Biochemist: How does a small helical binder grip loops crowded with carboxylates, with only a few aromatic rings to pack against? The target is a DUF3052 domain-containing protein.

Target sequence: MATSTDPRDAERTQGAEKLGFEPGHVIQEFGFDDDVDYDLRTAIEDLTGTELVDEDFDDVTDGVIVWFRDGEGDLTDTLVDVQTVLDEGGPIWVLTPKPGREGHVGHNDIQEASTTAGLHATSTFPVAPDWSATKLGTRGRGK

Starting binder: SRREERRRLKARARAMKAAFRAGLYSEEEKQRLIDEFHRALLERGIDPEFALELRRWLERAAQ

Predicted structure:
Amino acid sequence: MATSTDPRDAERTQGAEKLGFEPGHVIQEFGFDDDVDYDLRTAIEDLTGTELVDEDFDDVTDGVIVWFRDGEGDLTDTLVDVQTVLDEGGPIWVLTPKPGREGHVGHNDIQEASTTAGLHATSTFPVAPDWSATKLGTRGRGK
Amino acid sequence: SRREERRRLKARARAMKAAFRAGLYSEEEKQRLIDEFHRALLERGIDPEFALELRRWLERAAQ
Repeated sequence: MATSTDPRDAERTQGAEKLGFEPGHVIQEFGFDDDVDYDLRTAIEDLTGTELVDEDFDDVTDGVIVWFRDGEGDLTDTLVDVQTVLDEGGPIWVLTPKPGREGHVGHNDIQEASTTAGLHATSTFPVAPDWSATKLGTRGRGK
Repeated sequence: SRREERRRLKARARAMKAAFRAGLYSEEEKQRLIDEFHRALLERGIDPEFALELRRWLERAAQ
């Protein structure tokens, strides 16, 4: 882990902690590309003790992270796909570029795509220098 | 574009995963193909972290 005096490393450490994953959790990753924050990925894996699994993973997962950029697909379709592979009650986190970054997705667009997919957006906060995370829950699952 | 190139590389990795899961290759052949793919990515100047993750995808599928 990088030292706690670098503000960017502190943001990643605090961000990873706010995602609420626990040791032993298996987290499925969608939208991996070379613009993801690799140190955030490492921080998440350090907390869980497990490697993030890719989109083809076909077993039970405890949660999902989705790296999404405007212009690279349809967020609603992605959220529908994610729900088909997630265990009931697991959180979905959508990671989008911060305002001013290429691929930024507005809060209203995230809310609209979530609602269309049968979800609702709750919390948004920074998790990495270029990325924010939004938690999505289901209405009918008690979350 | 660089995004299109990465999309094509991910698609190739997924095709290799499917072939591994279909039982088309011996363990030695799978490892050789993974090594060749990884080396080729690095020779093309692909980001090392991206290349390592695609390698992890293939290794999980080869188990």

Structural biologist: Every structure and binding effect here is a model's prediction, with no assay behind it. The binder's helix 1 offers basic side chains to target D33, D34, D54, E55 and D56, while its helix 3 covers target F32 and Y38.

Biochemist: Each trial modifies the best design so far. What does K10E/E53K/R56F do to the starting binder?

Structural biologist: Predicted affinity falls sharply, and no reliable binding mode emerges. Originally, binder K10 hydrogen-bonds to the target's F32 backbone, and binder E53 pairs with target R41, which also lies near binder R56. Either charge reversal could hurt, but the effects cannot be separated.

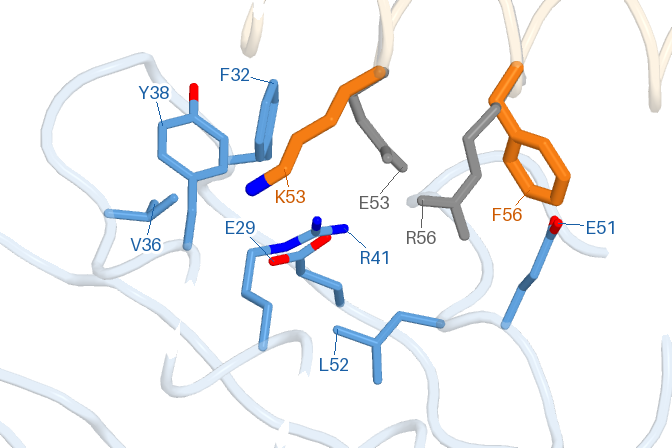
E53K and R56F overlaid on the earlier pose near target F32 and R41, with old side chains gray, new ones orange and target residues blue. Here and below, any dashes link polar atoms that lie close in one sampled model; the text follows the consensus of the predictions, so the two can differ.

Biochemist: What about E53D, in helix 3?

Structural biologist: The calculation strongly disfavors it and cannot place the binder with confidence. Aspartate keeps the charge but is a methylene shorter, so glutamate's length probably lets it lie against target F32 while reaching target R41.

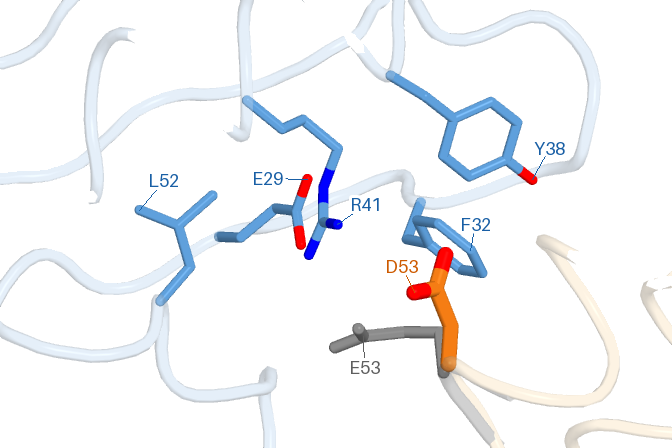
E53D overlaid on the earlier pose, near target E29, F32 and R41.

Biochemist: And I46M, in the loop before helix 3?

Structural biologist: Predicted affinity rises, so M46 is carried forward. Neither side chain makes lasting contact with the target, which leaves the gain unexplained.

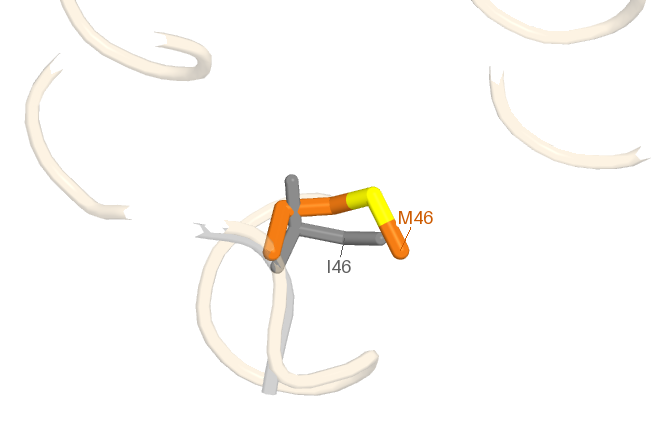
I46M, with no target residue near enough to draw.

Biochemist: How does K17A fare, in helix 1?

Structural biologist: Predicted affinity is essentially unchanged, and K17 stays. Alanine gives up salt bridges to target D54 and D56, and binder R14 stops packing against D56. Such ion pairs may barely repay the cost of shedding water.

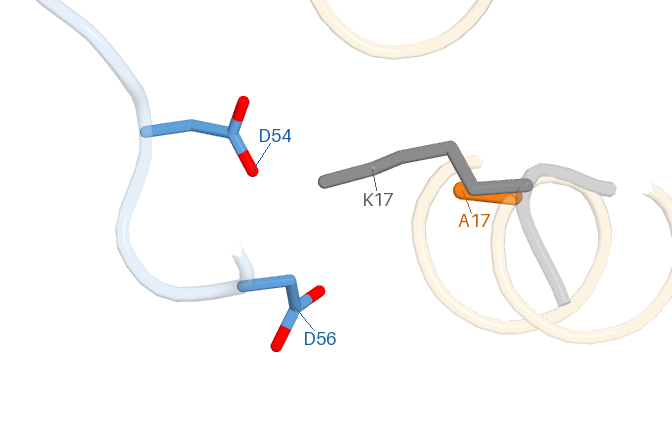
K17A beside target D54 and D56.

Biochemist: What happens with D47S, back in the binder's loop?

Structural biologist: It is favored by the calculation and is kept. The aspartate hydrogen-bonds to target Y38, whereas serine bonds to target D34; a neutral hydroxyl plausibly suits that acidic neighbor better. Elsewhere, binder R56 gains a salt bridge to target E51, though binder R6 loses its bridge to D34 and binder F50 leaves target D33.

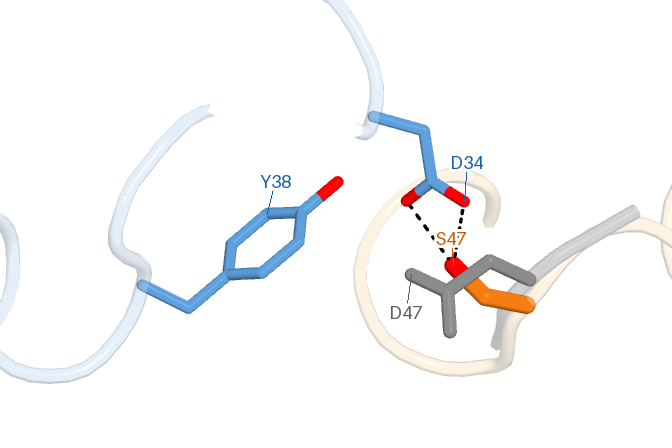
D47S with target D34 and Y38.

Biochemist: And E27G, in helix 2?

Structural biologist: Predicted affinity holds about level, so the substitution is not adopted. Neither residue engages the target, and removing this negative charge brings no evident benefit.

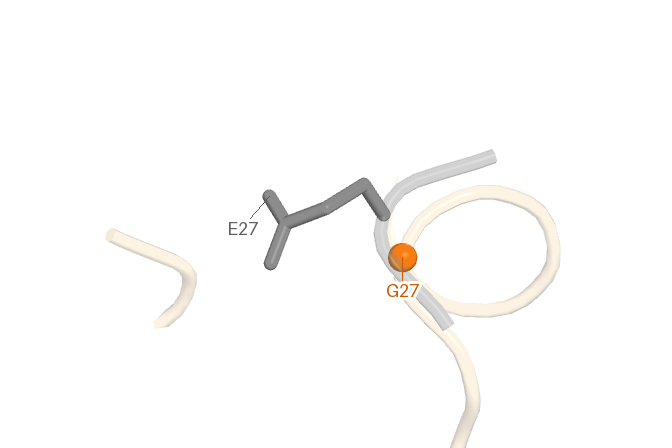
E27G, with no target residue within drawing range.

Biochemist: What does F50N do in helix 3?

Structural biologist: The design is much less likely to bind, by the model, and its placement becomes uncertain. Binder F50 rests against target F32 and D34, with its backbone hydrogen-bonded to target Y38. Small, polar asparagine presumably cannot replace the ring's broad packing surface.

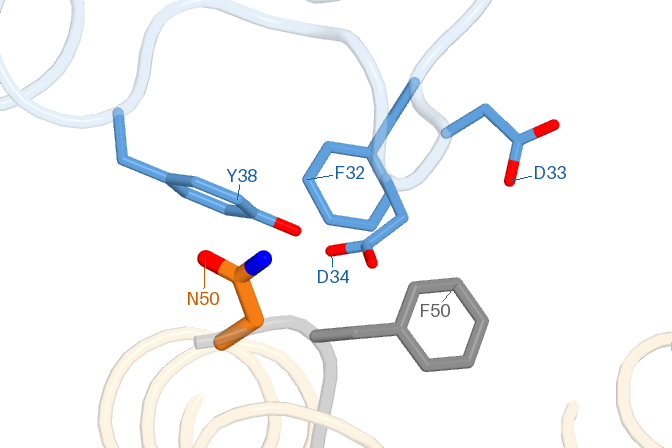
F50N overlaid on the earlier pose, among target F32, D33, D34 and Y38.

Biochemist: How about R12L/K17A/L42Q?

Structural biologist: Predicted affinity increases, and all three substitutions join the best design so far. Binder positions 12, in helix 1, and 42, in helix 2, have no persistent target contact before or after, while A17 again forfeits the bridges to target D54 and D56. K17A alone is neutral in the earlier background, and the contacts do not explain the combined gain.

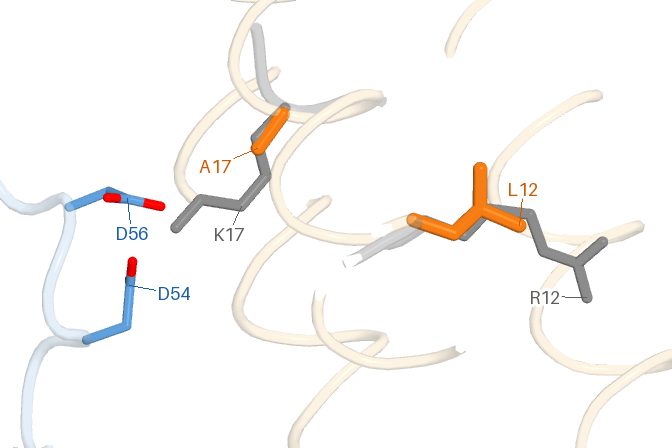
K17A and R12L, with target D54 and D56.

Biochemist: And R14K/L54W/W57V?

Structural biologist: That set is heavily disfavored by the calculation, leaving no dependable complex. Binder R14 bridges target E55 and D56, while binder L54 and W57 both press against target F32. Shortening the cation or redistributing bulk around that ring could each be responsible.

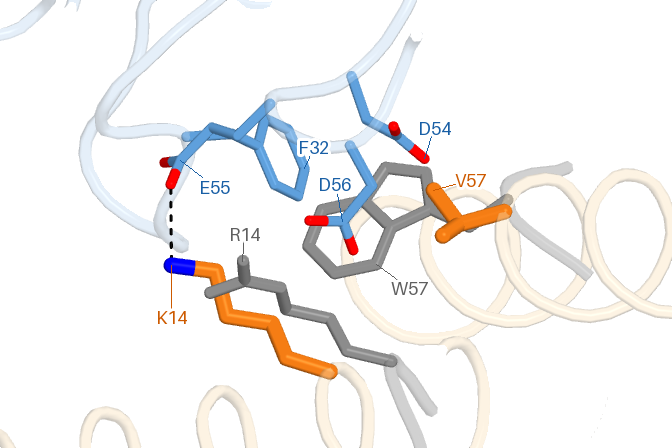
R14K and W57V near target F32, D54, E55 and D56.

Biochemist: What comes of R21N, in helix 1?

Structural biologist: Predicted affinity decreases. Arginine lies against target D56, and asparagine loses that contact. A long, positive side chain probably suits this acidic loop better.

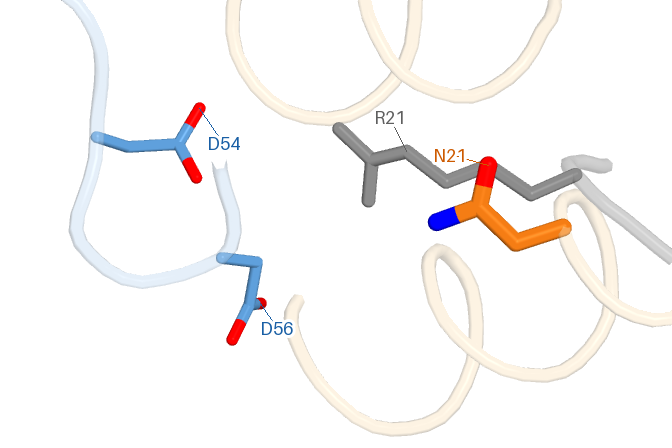
R21N near target D54 and D56.

Biochemist: What about the trial with R21F/E49R/E53R?

Structural biologist: By the model, this variant is far less likely to bind, and it has no trustworthy pose. It replaces the binder residues touching target D56, Y38 and R41, respectively. An arginine facing R41 may be repelled, though this trial does not isolate that effect.

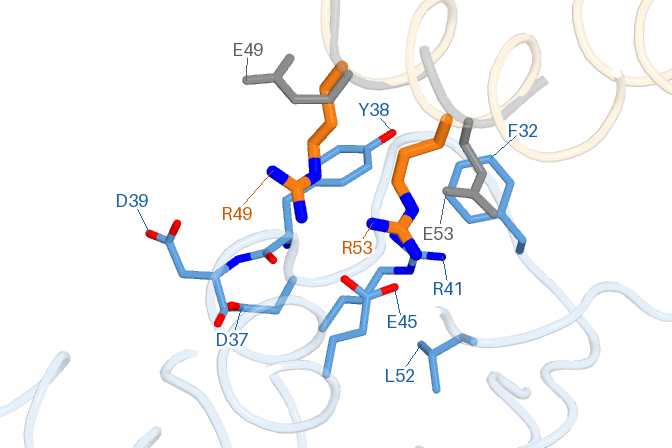
E53R and E49R overlaid on the earlier pose, near target F32, Y38 and R41.

Biochemist: And E49F by itself, in helix 3?

Structural biologist: Predicted affinity falls steeply. Glutamate packs against target Y38, while phenylalanine also touches target F32, V36 and R41, and binder R14 gains packing with target D56. However, binder F50 loses its backbone hydrogen bond to Y38. The ring may nudge the helix out of position, at a cost the added packing cannot repay.

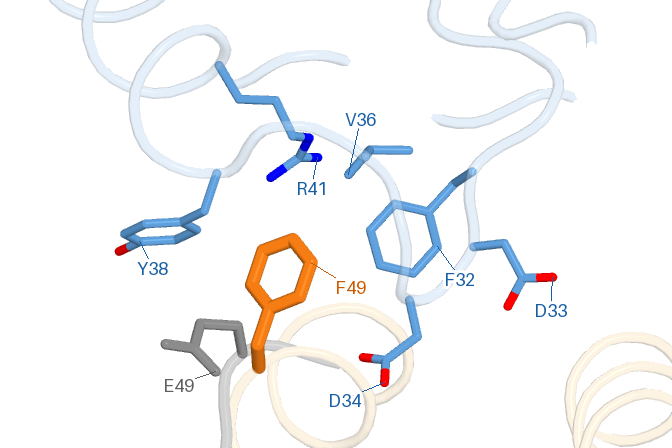
E49F among target F32, V36, Y38 and R41.

Biochemist: What does K10E do on its own?

Structural biologist: It is strongly disfavored by the calculation. In helix 1, the lysine bonds to the target's F32 backbone and pairs with target D33. Glutamate does neither and puts a negative charge beside D33, so repulsion is likely. Binder R6 also loses its packing there.

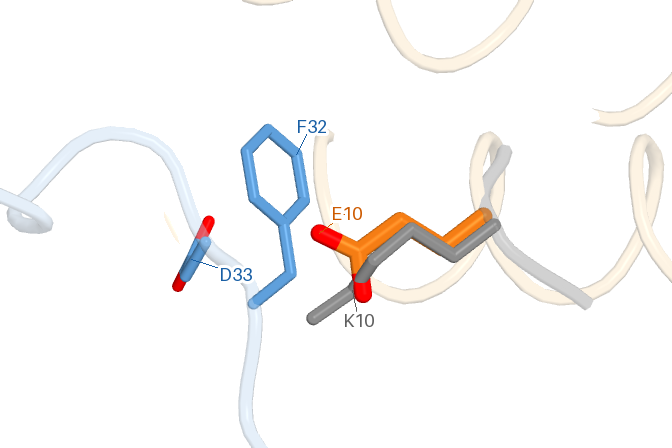
K10E beside target F32 and D33.

Biochemist: How does R60M fare, near the end of helix 3?

Structural biologist: Predicted affinity falls. Arginine bridges target E51 and D54, hydrogen-bonds to the target's L52 backbone and rests on target V53. Methionine keeps none of this. Binder R56 picks up the L52 bond, perhaps softening the loss.

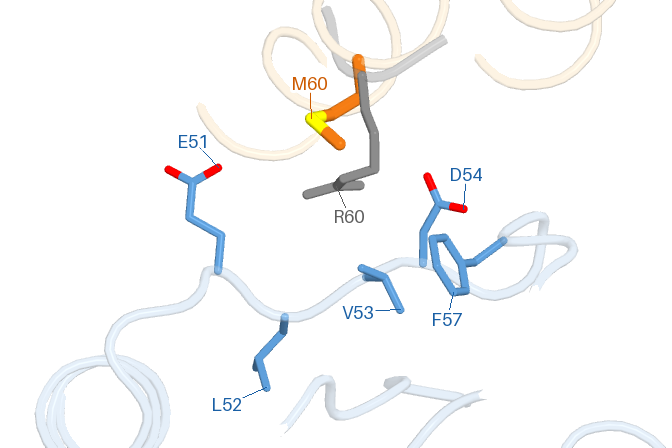
R60M near target E51, L52, V53 and D54.

Biochemist: And R60W?

Structural biologist: Predicted affinity decreases greatly. Tryptophan retains the packing against target V53 but none of the polar interactions. As with methionine, hydrophobic bulk seems a poor replacement for guanidinium, and the rigid ring may be harder to accommodate.

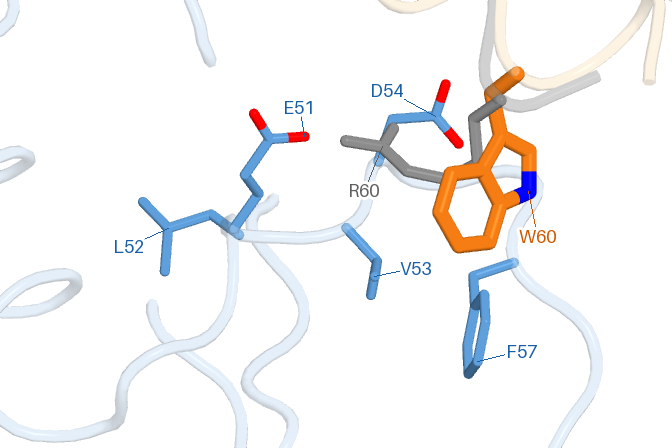
R60W near target E51, L52, V53 and D54.

Biochemist: What happens with E49A/F50I/E53K?

Structural biologist: The model makes binding far less likely and finds no convincing arrangement. These binder positions normally meet target Y38, F32 and R41. The result fits the sensitivity of positions 49, 50 and 53 to single substitutions, without singling one out.

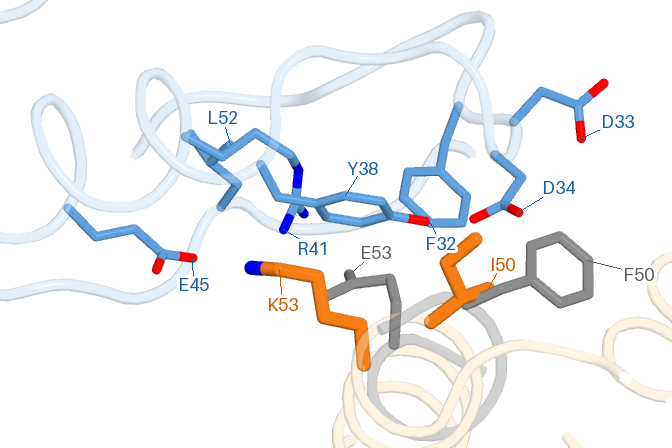
E53K and F50I overlaid on the earlier pose, near target F32, D34, Y38 and R41.

Biochemist: And R6K, in helix 1?

Structural biologist: Predicted affinity falls sharply. Arginine packs against target D33 and D34 and pairs with D33; lysine touches and pairs with D34 only. Since the charge is unchanged, the reach and flat shape of guanidinium probably matter.

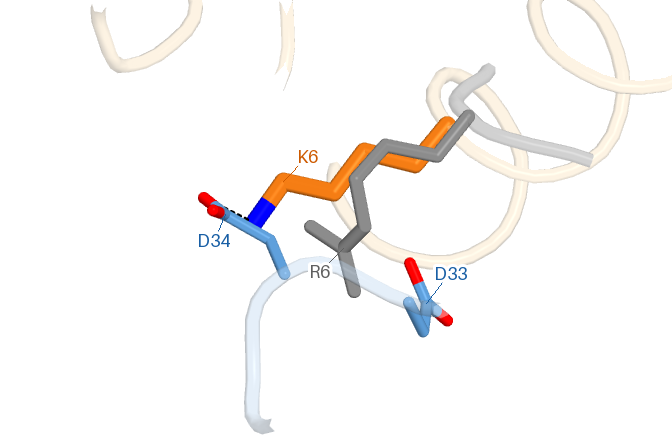
R6K with target D33 and D34.

Biochemist: Which design is best overall?

Structural biologist: The one carrying R12L/K17A/L42Q/I46M/D47S. Its predicted affinity is far above that of the start, and its interface is modelled with confidence.

Final binder: SRREERRRLKALARAMAAAFRAGLYSEEEKQRLIDEFHRALQERGMSPEFALELRRWLERAAQ

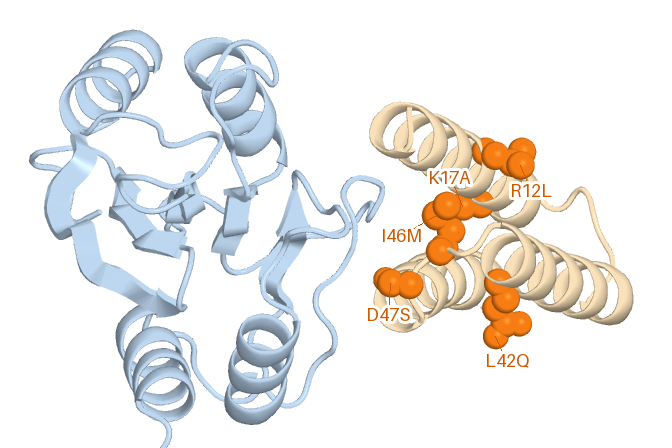
The final complex, with the target pale blue, the binder pale orange and side chains that differ from the start as orange spheres.

Biochemist: So what does this target want from a binder?

Structural biologist: The predictions favor a hydrophobic patch flanked by precisely placed charges. Binder F50, L54 and W57 cover target F32, although only F50 is varied alone. On the binder's helix 1, they favor R6 and K10 facing target D33 and R21 against target D56, with binder R14 pairing nearby. On helix 3, they favor R60 between target E51 and D54, a full-length glutamate at 53 for target R41, and E49 beside target Y38, with the F50 backbone bond intact. In the binder's loop, serine at 47 is preferred to aspartate, and methionine at 46 helps for unclear reasons; the salt bridges from binder position 17 appear dispensable.

The predictions argue against putting an acid at binder position 10, shortening its charged side chains at 6 or 53, or trading E49 or R60 for hydrophobic bulk. At this site, neither conserving a charge nor adding contacts is enough to preserve predicted affinity.